# Mutating a minibinder against the acetyltransferase YdaF

YdaF is a putative ribosomal N-acetyltransferase from bacteria. The site in question combines an acidic helix, a tryptophan-bearing loop and several neighboring strands. The starting design was a 64-residue minibinder with two helices and a C-terminal tail.

Target sequence: MRPPTLKTDRFVIRAFEREDLLSFAKYRAHEDIARYQSWVDFSLQDAIDFFNSMDYSNFGAEGNWYQLAIASAIDGELLGDIAVHFIDKDQIEIGFTISPLHQGQDIATDAISIFLGYAFSDLKKHRTIAITDTRNQASVRLLEKLGFRREGHFIENIFFKGEWGDEYLYALLRNENKLRTQKCA

Starting binder: LDLSEFNQDELQELFRAGKKVLRKKLKEAEKVEDEEERKRRIKEYLKMMHELYQKFMPYFRRFI

Modelled complex:
Amino acid sequence: MRPPTLKTDRFVIRAFEREDLLSFAKYRAHEDIARYQSWVDFSLQDAIDFFNSMDYSNFGAEGNWYQLAIASAIDGELLGDIAVHFIDKDQIEIGFTISPLHQGQDIATDAISIFLGYAFSDLKKHRTIAITDTRNQASVRLLEKLGFRREGHFIENIFFKGEWGDEYLYALLRNENKLRTQKCA
Amino acid sequence: LDLSEFNQDELQELFRAGKKVLRKKLKEAEKVEDEEERKRRIKEYLKMMHELYQKFMPYFRRFI
Repeated sequence: MRPPTLKTDRFVIRAFEREDLLSFAKYRAHEDIARYQSWVDFSLQDAIDFFNSMDYSNFGAEGNWYQLAIASAIDGELLGDIAVHFIDKDQIEIGFTISPLHQGQDIATDAISIFLGYAFSDLKKHRTIAITDTRNQASVRLLEKLGFRREGHFIENIFFKGEWGDEYLYALLRNENKLRTQKCA
Repeated sequence: LDLSEFNQDELQELFRAGKKVLRKKLKEAEKVEDEEERKRRIKEYLKMMHELYQKFMPYFRRFI
């Protein structure tokens, strides 16, 4: 299947375009963003190779990760990205990054909320998960604001950047998202 | 090679080494004078880099 184009008045969630890559490389190299991610010394060539490595014609393929751009609806500026892992027919995992230049957490919250609506309604997914470092309070706050439930605390489960660390597992069910969106609408 | 046996730091080292090797091949390909052979070698680079990313991507952390 093909990746979505999810439009709002403020932003569009879409496939990456070549014009996004410079901005993508710049914010992915930022120390605050790189701290909790596997990327090290992320360069423009890394962004190009990553972009060329994605096969959007297979979007939704089980076992695969895909990256989607969050772009300004006004001027097309890249605001951030959403990563989606198609675990199986019924479940996905998400990750996300918002450029430090676009400081409002409302953009991240609203973009992820729109993507969740698509994933549960259009893709018919049953459950979405997110795994985050327990020290990543920005991600923790955003996930809880979106109604994700903390289902796990994995103690010293990951050796990452020279030390053992902890992770949280968050989950959201389709019916829980429907209730959340009805309550906020 | 079974990547599930490696921690995140080891995976990053392996990925970086793989990228370095492939990028050296790209630089060599870009110097080829014959246009059709140059295009063929660049296409091989893109295929190998795609395969490298697909192998490692399932293991990477992707959120802030």

All structures and binding effects here were computed, and none was measured. Each mutant was built on the best design so far, the incumbent, and compared with it.

## 1. K19Q

With K19Q, in the binder's first helix, predicted affinity rose. Lys19 had formed a salt bridge with target Asp46, whereas Gln19 hydrogen-bonded to both Asp46 and Asp49. Binder Arg16 also gained a salt bridge to Asp46 and a hydrogen bond to the backbone of target Val40. The neutral amide may have let Arg16 approach while still engaging the acids itself. This mutant became the incumbent.

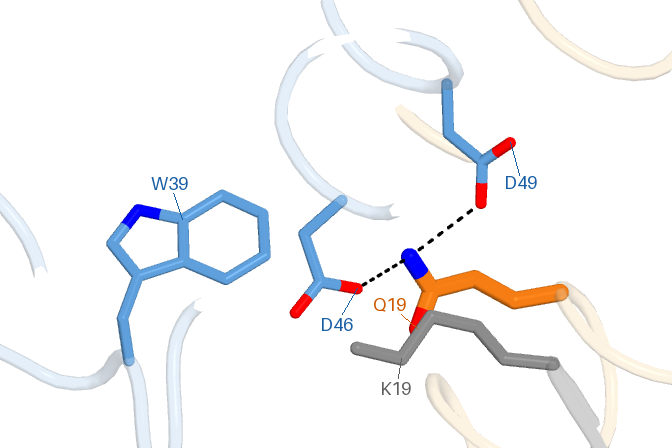
K19Q beside target Trp39, Asp46 and Asp49, with the old side chain in gray, the new one in orange and target residues in blue. Throughout, dashed lines are the polar contacts of just the one model drawn; the description keeps to bonds found in a majority of the models.

## 2. L26K and Y59H

Combining L26K in the first helix with Y59H in the tail left predicted affinity about the same. Neither original residue had a steady hold on the target. Lys26 only grazed target Asn52 and His59 found no lasting partner, so both positions seemed peripheral. The incumbent stayed.

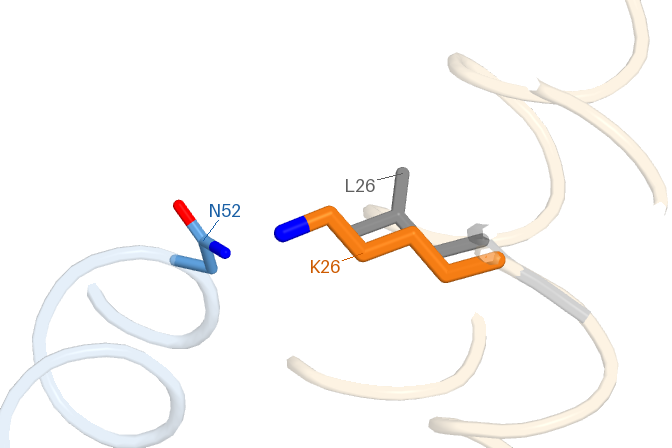
L26K near target Asn52.

## 3. Q19Y

The Q19Y mutant was predicted to bind far worse. Tyrosine kept the hydrogen bonds to target Asp46 and Asp49 and rested against the latter, but binder Arg16 and Arg23 lost their salt bridges to Asp46. The bulky ring probably crowded these neighbors, preserving its own bonds at their expense. Gln19 was retained.

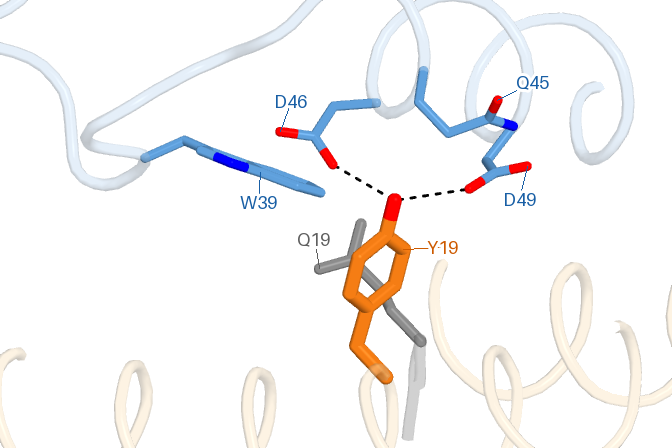
Q19Y with target Trp39, Gln45, Asp46 and Asp49.

## 4. R23T

R23T, one turn further along the first helix, was expected to reduce affinity. Arg23 had lain against target Gln45 and Asp49 and formed salt bridges with Asp46 and Asp49. Threonine, short and uncharged, only brushed Gln45 and Asp49. Losing the charge pairing was the likely cost, and the mutation was dropped.

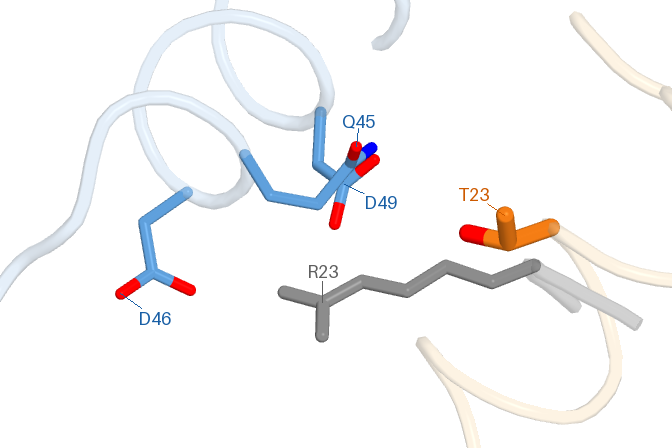
R23T with target Gln45, Asp46 and Asp49.

## 5. R23L

Predicted affinity fell sharply with R23L. Leucine kept contact with target Gln45 but offered the aspartates neither a charge nor a hydrogen-bond donor. Binder Tyr45 also lost its hydrogen bond to target Asn52. A hydrocarbon side chain seemed a poor match for this acidic patch, and Arg23 stayed.

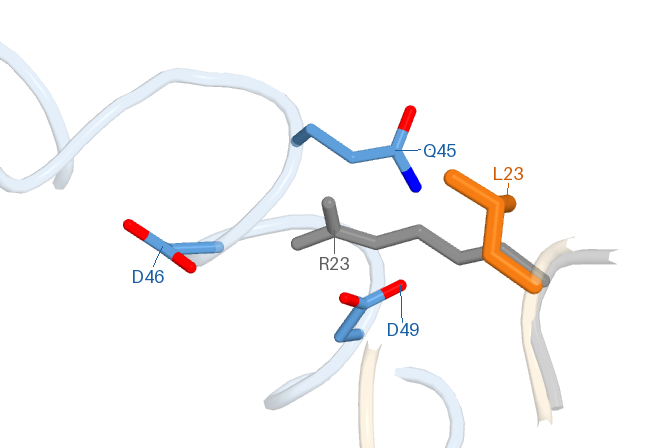
R23L with target Gln45, Asp46 and Asp49.

## 6. R23K

The R23K mutant was predicted to bind worse. Lysine kept the salt bridge to target Asp49 but not the one to Asp46, and binder Gln19 lost its hydrogen bonds to both acids. Positive charge alone was apparently insufficient: arginine's broad guanidinium group can span neighboring carboxylates more readily than lysine's compact amine. The incumbent held.

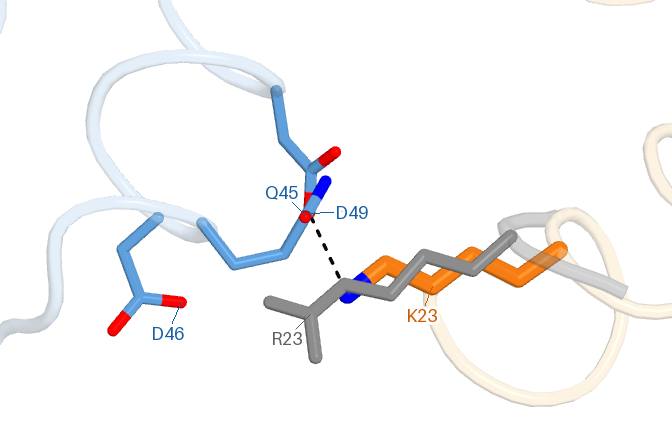
R23K with target Gln45, Asp46 and Asp49.

## 7. H50R and P58N

Together, H50R and P58N in the second helix were expected to reduce affinity. His50 had hydrogen-bonded to the backbone of target Ser53 and touched Asp55, while Arg50 merely leaned on Ser53. Asn58, like the proline before it, made only glancing contact. The lost hydrogen bond may have mattered, but the two mutations could not be judged separately, and neither was kept.

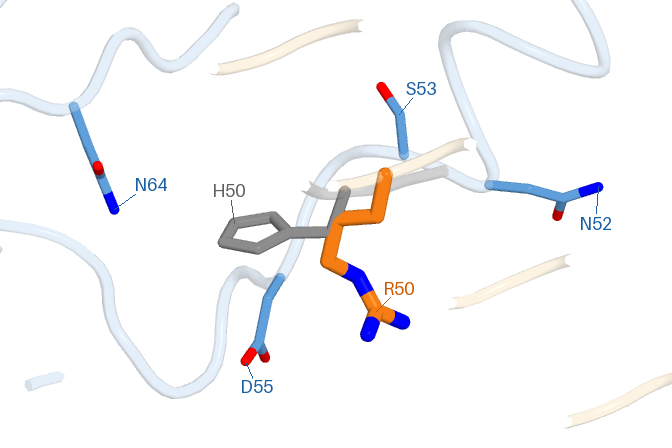
H50R with target Asn52, Ser53, Asp55 and Asn64.

## 8. Q54E and F60Y

Predicted affinity fell when Q54E in the second helix was paired with F60Y in the tail. Gln54 had touched target Asn64 and hydrogen-bonded to the backbone of Trp65, but Glu54 had no steady partner, perhaps because a carboxylate cannot donate a hydrogen bond as an amide can. Tyr60 kept phenylalanine's contact with target Ser38 and added a bond to its backbone. The contacts cast more suspicion on Q54E, though it was not tested alone. Both were discarded.

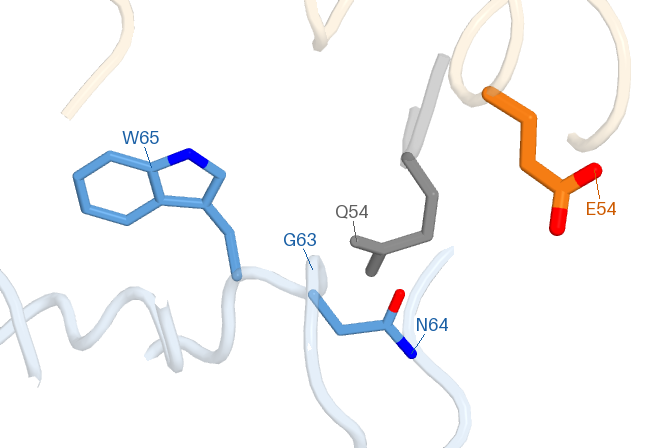
Q54E with target Gly63, Asn64 and Trp65.

## 9. L46N

L46N, in the second helix, gave a mutant predicted to bind worse. Leu46 had nestled against target Asn52, which the new asparagine scarcely reached. Binder Tyr45 also lost its hold on Asn52, and binder His50 lost contact with target Asp55. Leucine's nonpolar bulk may have helped seat this stretch of helix, and it was retained.

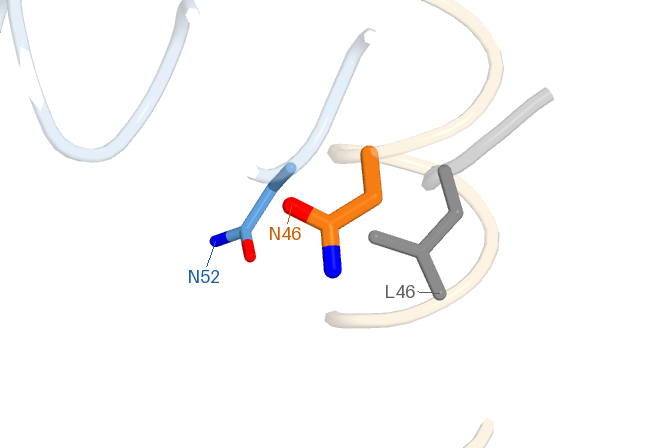
L46N beside target Asn52.

## 10. Y53F and F63W

Y53F in the second helix and F63W in the tail were jointly expected to enhance affinity. Phe53 gave up tyrosine's hydrogen bond to the backbone of target Phe50 but still fitted among Trp39, Asp49, Phe50 and Ser53, suggesting that the hydroxyl was dispensable. Phe63 had rested on target Gln37, whereas Trp63 met Trp39, as binder Arg16 now did too. Better burial of that target tryptophan might explain the gain, though the credit could not be divided. The double mutant became the incumbent.

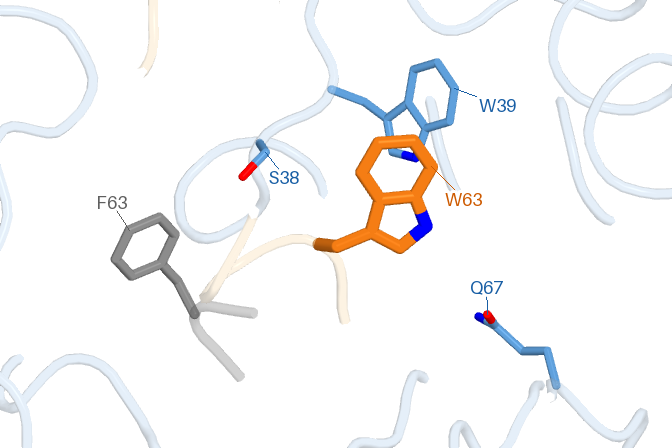
F63W with target Ser38, Trp39 and Gln67, with the old binder superimposed on the new pose.

## 11. M49I

With M49I in the second helix, predicted affinity fell steeply. Met49 had lain across target Asp49 and Ser53, which isoleucine only skimmed, and binder Tyr45 lost its contacts with target Asn52. In this pose, the shorter, branched side chain seemed to fit less snugly than flexible methionine. Met49 stayed.

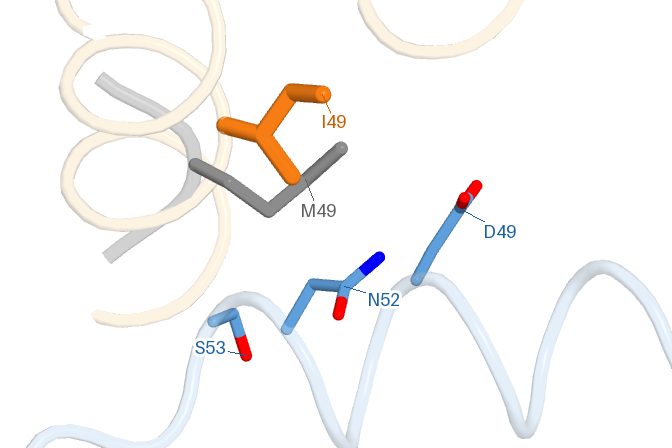
M49I with target Asp49, Asn52 and Ser53.

## 12. A17E

The A17E mutant, altered in the first helix, was predicted to bind better. Neither alanine nor glutamate made steady contact with the target. Elsewhere, binder Asn7 and Gln8 regained contacts with target Phe159, and binder Asp9 bonded to the backbone of target Lys161. Similar contacts had appeared in losing mutants, so they did not explain the gain well. An indirect effect on the helix was possible. This mutant took over as incumbent.

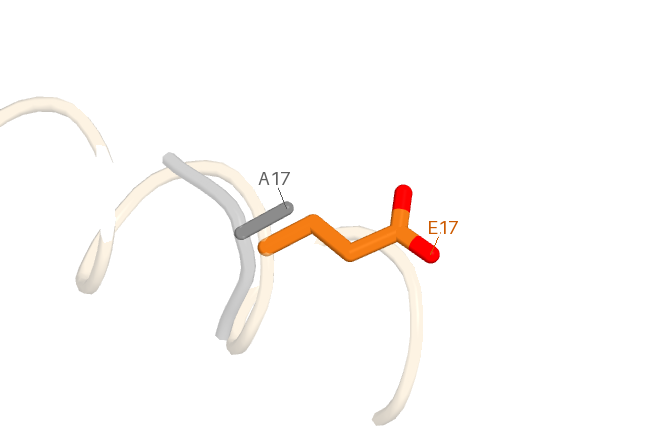
A17E, with no target residue close enough to be drawn.

## 13. D9N

D9N, near the start of the first helix, was expected to reduce affinity. Asp9 had touched target Lys161 and hydrogen-bonded to the backbone of Lys161 and Gly162, but Asn9 made no lasting contact. The pose shifted, and binder Asn7 and Gln8 lost contacts with target Phe159 and Ile158, respectively. A carboxylate is a good acceptor for backbone NH groups and probably anchored this end better than the amide. Asp9 was kept.

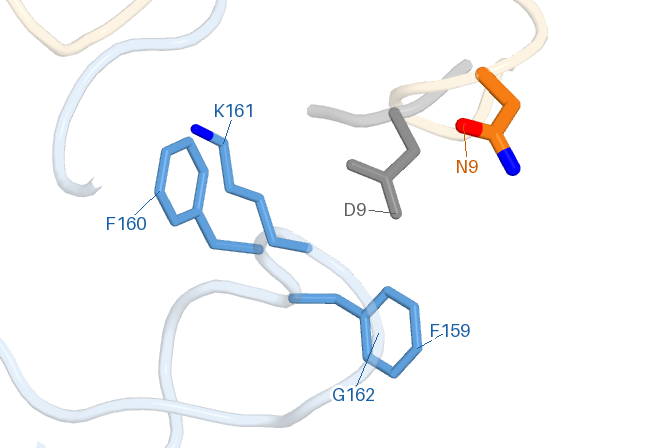
D9N with target Phe159, Phe160, Lys161 and Gly162.

## 14. P58N and W63F

Predicted affinity fell with P58N and W63F together. In the current incumbent, Trp63 occupied a largely hydrophobic pocket formed by target Ile94, Gly95, Phe96, Ala130, Ile131, Thr132 and Leu143, and hydrogen-bonded to the backbone of Ile131. Phe63, smaller and lacking a ring NH, lay instead against Ser38 and Trp39. Asn58 traded proline's contact with target His85 for a hydrogen bond to Trp65. Leaving the pocket was a plausible cause, but P58N may have contributed. Neither was adopted.

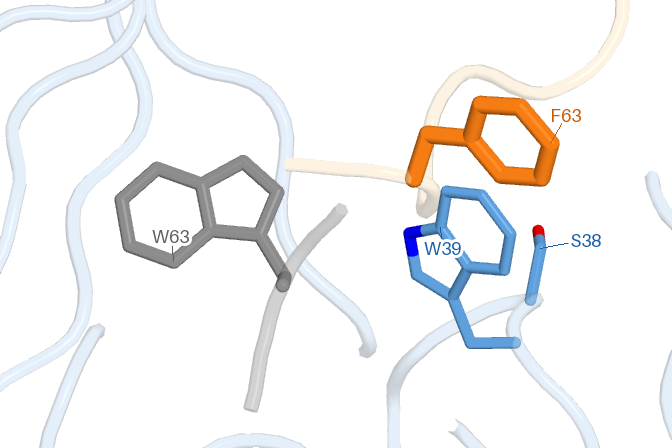
W63F with target Ser38 and Trp39, with the old binder superimposed on the new pose.

## 15. H50R and P58N

Applied to the current incumbent, H50R and P58N gave a mutant predicted to bind worse. Arg50 formed a salt bridge with target Asp55 but again lacked histidine's bond to the Ser53 backbone. Asn58 hydrogen-bonded to target His85 and the Gly63 backbone. The pose shifted, and binder Arg62 replaced Arg61 in bonding to target Ser38. The new polar contacts apparently did not compensate for the rearrangement, so the incumbent remained.

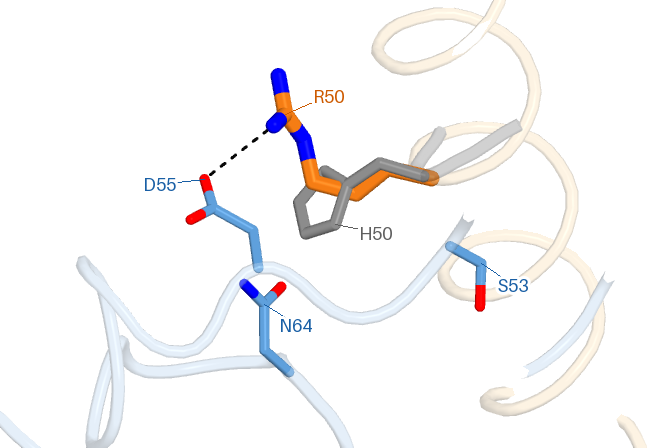
H50R with target Ser53, Asp55 and Asn64.

## 16. M49I

Introducing M49I into the current incumbent left predicted affinity essentially unchanged. This time isoleucine sat against target Asp49 and Ser53, as methionine had, and also reached Asn52. The earlier penalty therefore seemed to depend on the surrounding sequence or pose, rather than on isoleucine as such. With no gain, Met49 stayed.

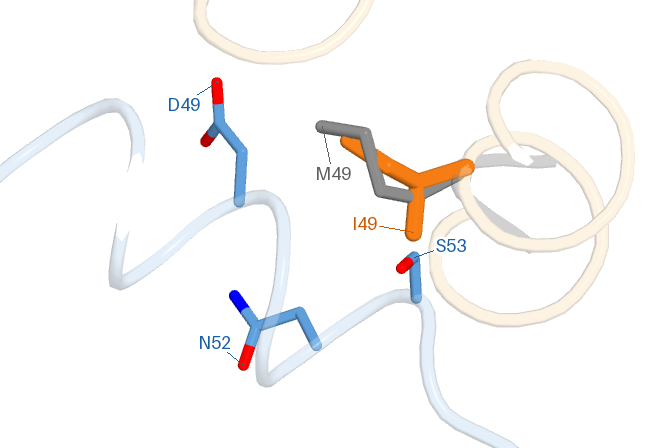
M49I with target Asp49, Asn52 and Ser53.

## What YdaF wants from a binder

The best design was mutant 12, carrying A17E, K19Q, Y53F and F63W. It was predicted to bind far better than the starting design, and its interface was modelled with confidence.

Final binder: LDLSEFNQDELQELFREGQKVLRKKLKEAEKVEDEEERKRRIKEYLKMMHELFQKFMPYFRRWI

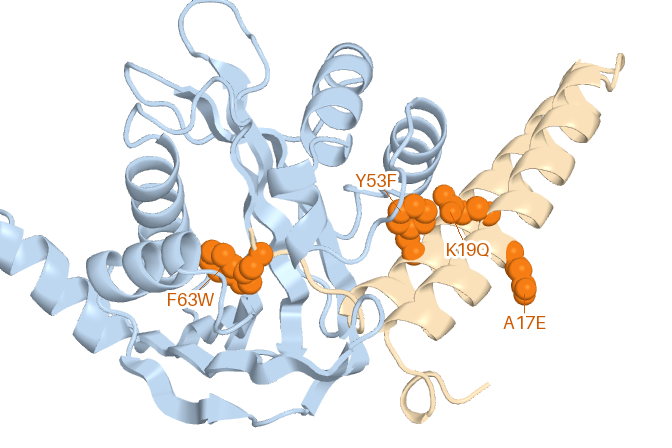
The final complex, with the target in pale blue, the binder in pale orange and the side chains that differ from the start as orange spheres.

At target Asp46 and Asp49, the predictions favored a slim, neutral hydrogen-bonder at binder position 19, flanked by Arg16 and Arg23. They disfavored tyrosine at 19 and every replacement tried at 23, even lysine. At the binder's N-terminal end, they preferred aspartate to asparagine at position 9, facing the target's Lys161–Gly162 backbone.

Along the second helix, the models favored nonpolar bulk at binder position 46 against target Asn52, and an aromatic ring at 53 beside target Trp39 and Phe50. Methionine was the safer choice at 49. In the tail, they favored tryptophan at 63, which ended up in the pocket around target Phe96 and Ile131, although the evidence for positions 53 and 63 came from paired mutations. With the same caveat, binder His50, Gln54 and Pro58 looked worth keeping. Glu17 was favored without any steady target contact.

Above all, the predictions argued against mutations that preserved or added a local bond while disturbing their neighbors' hold on the target.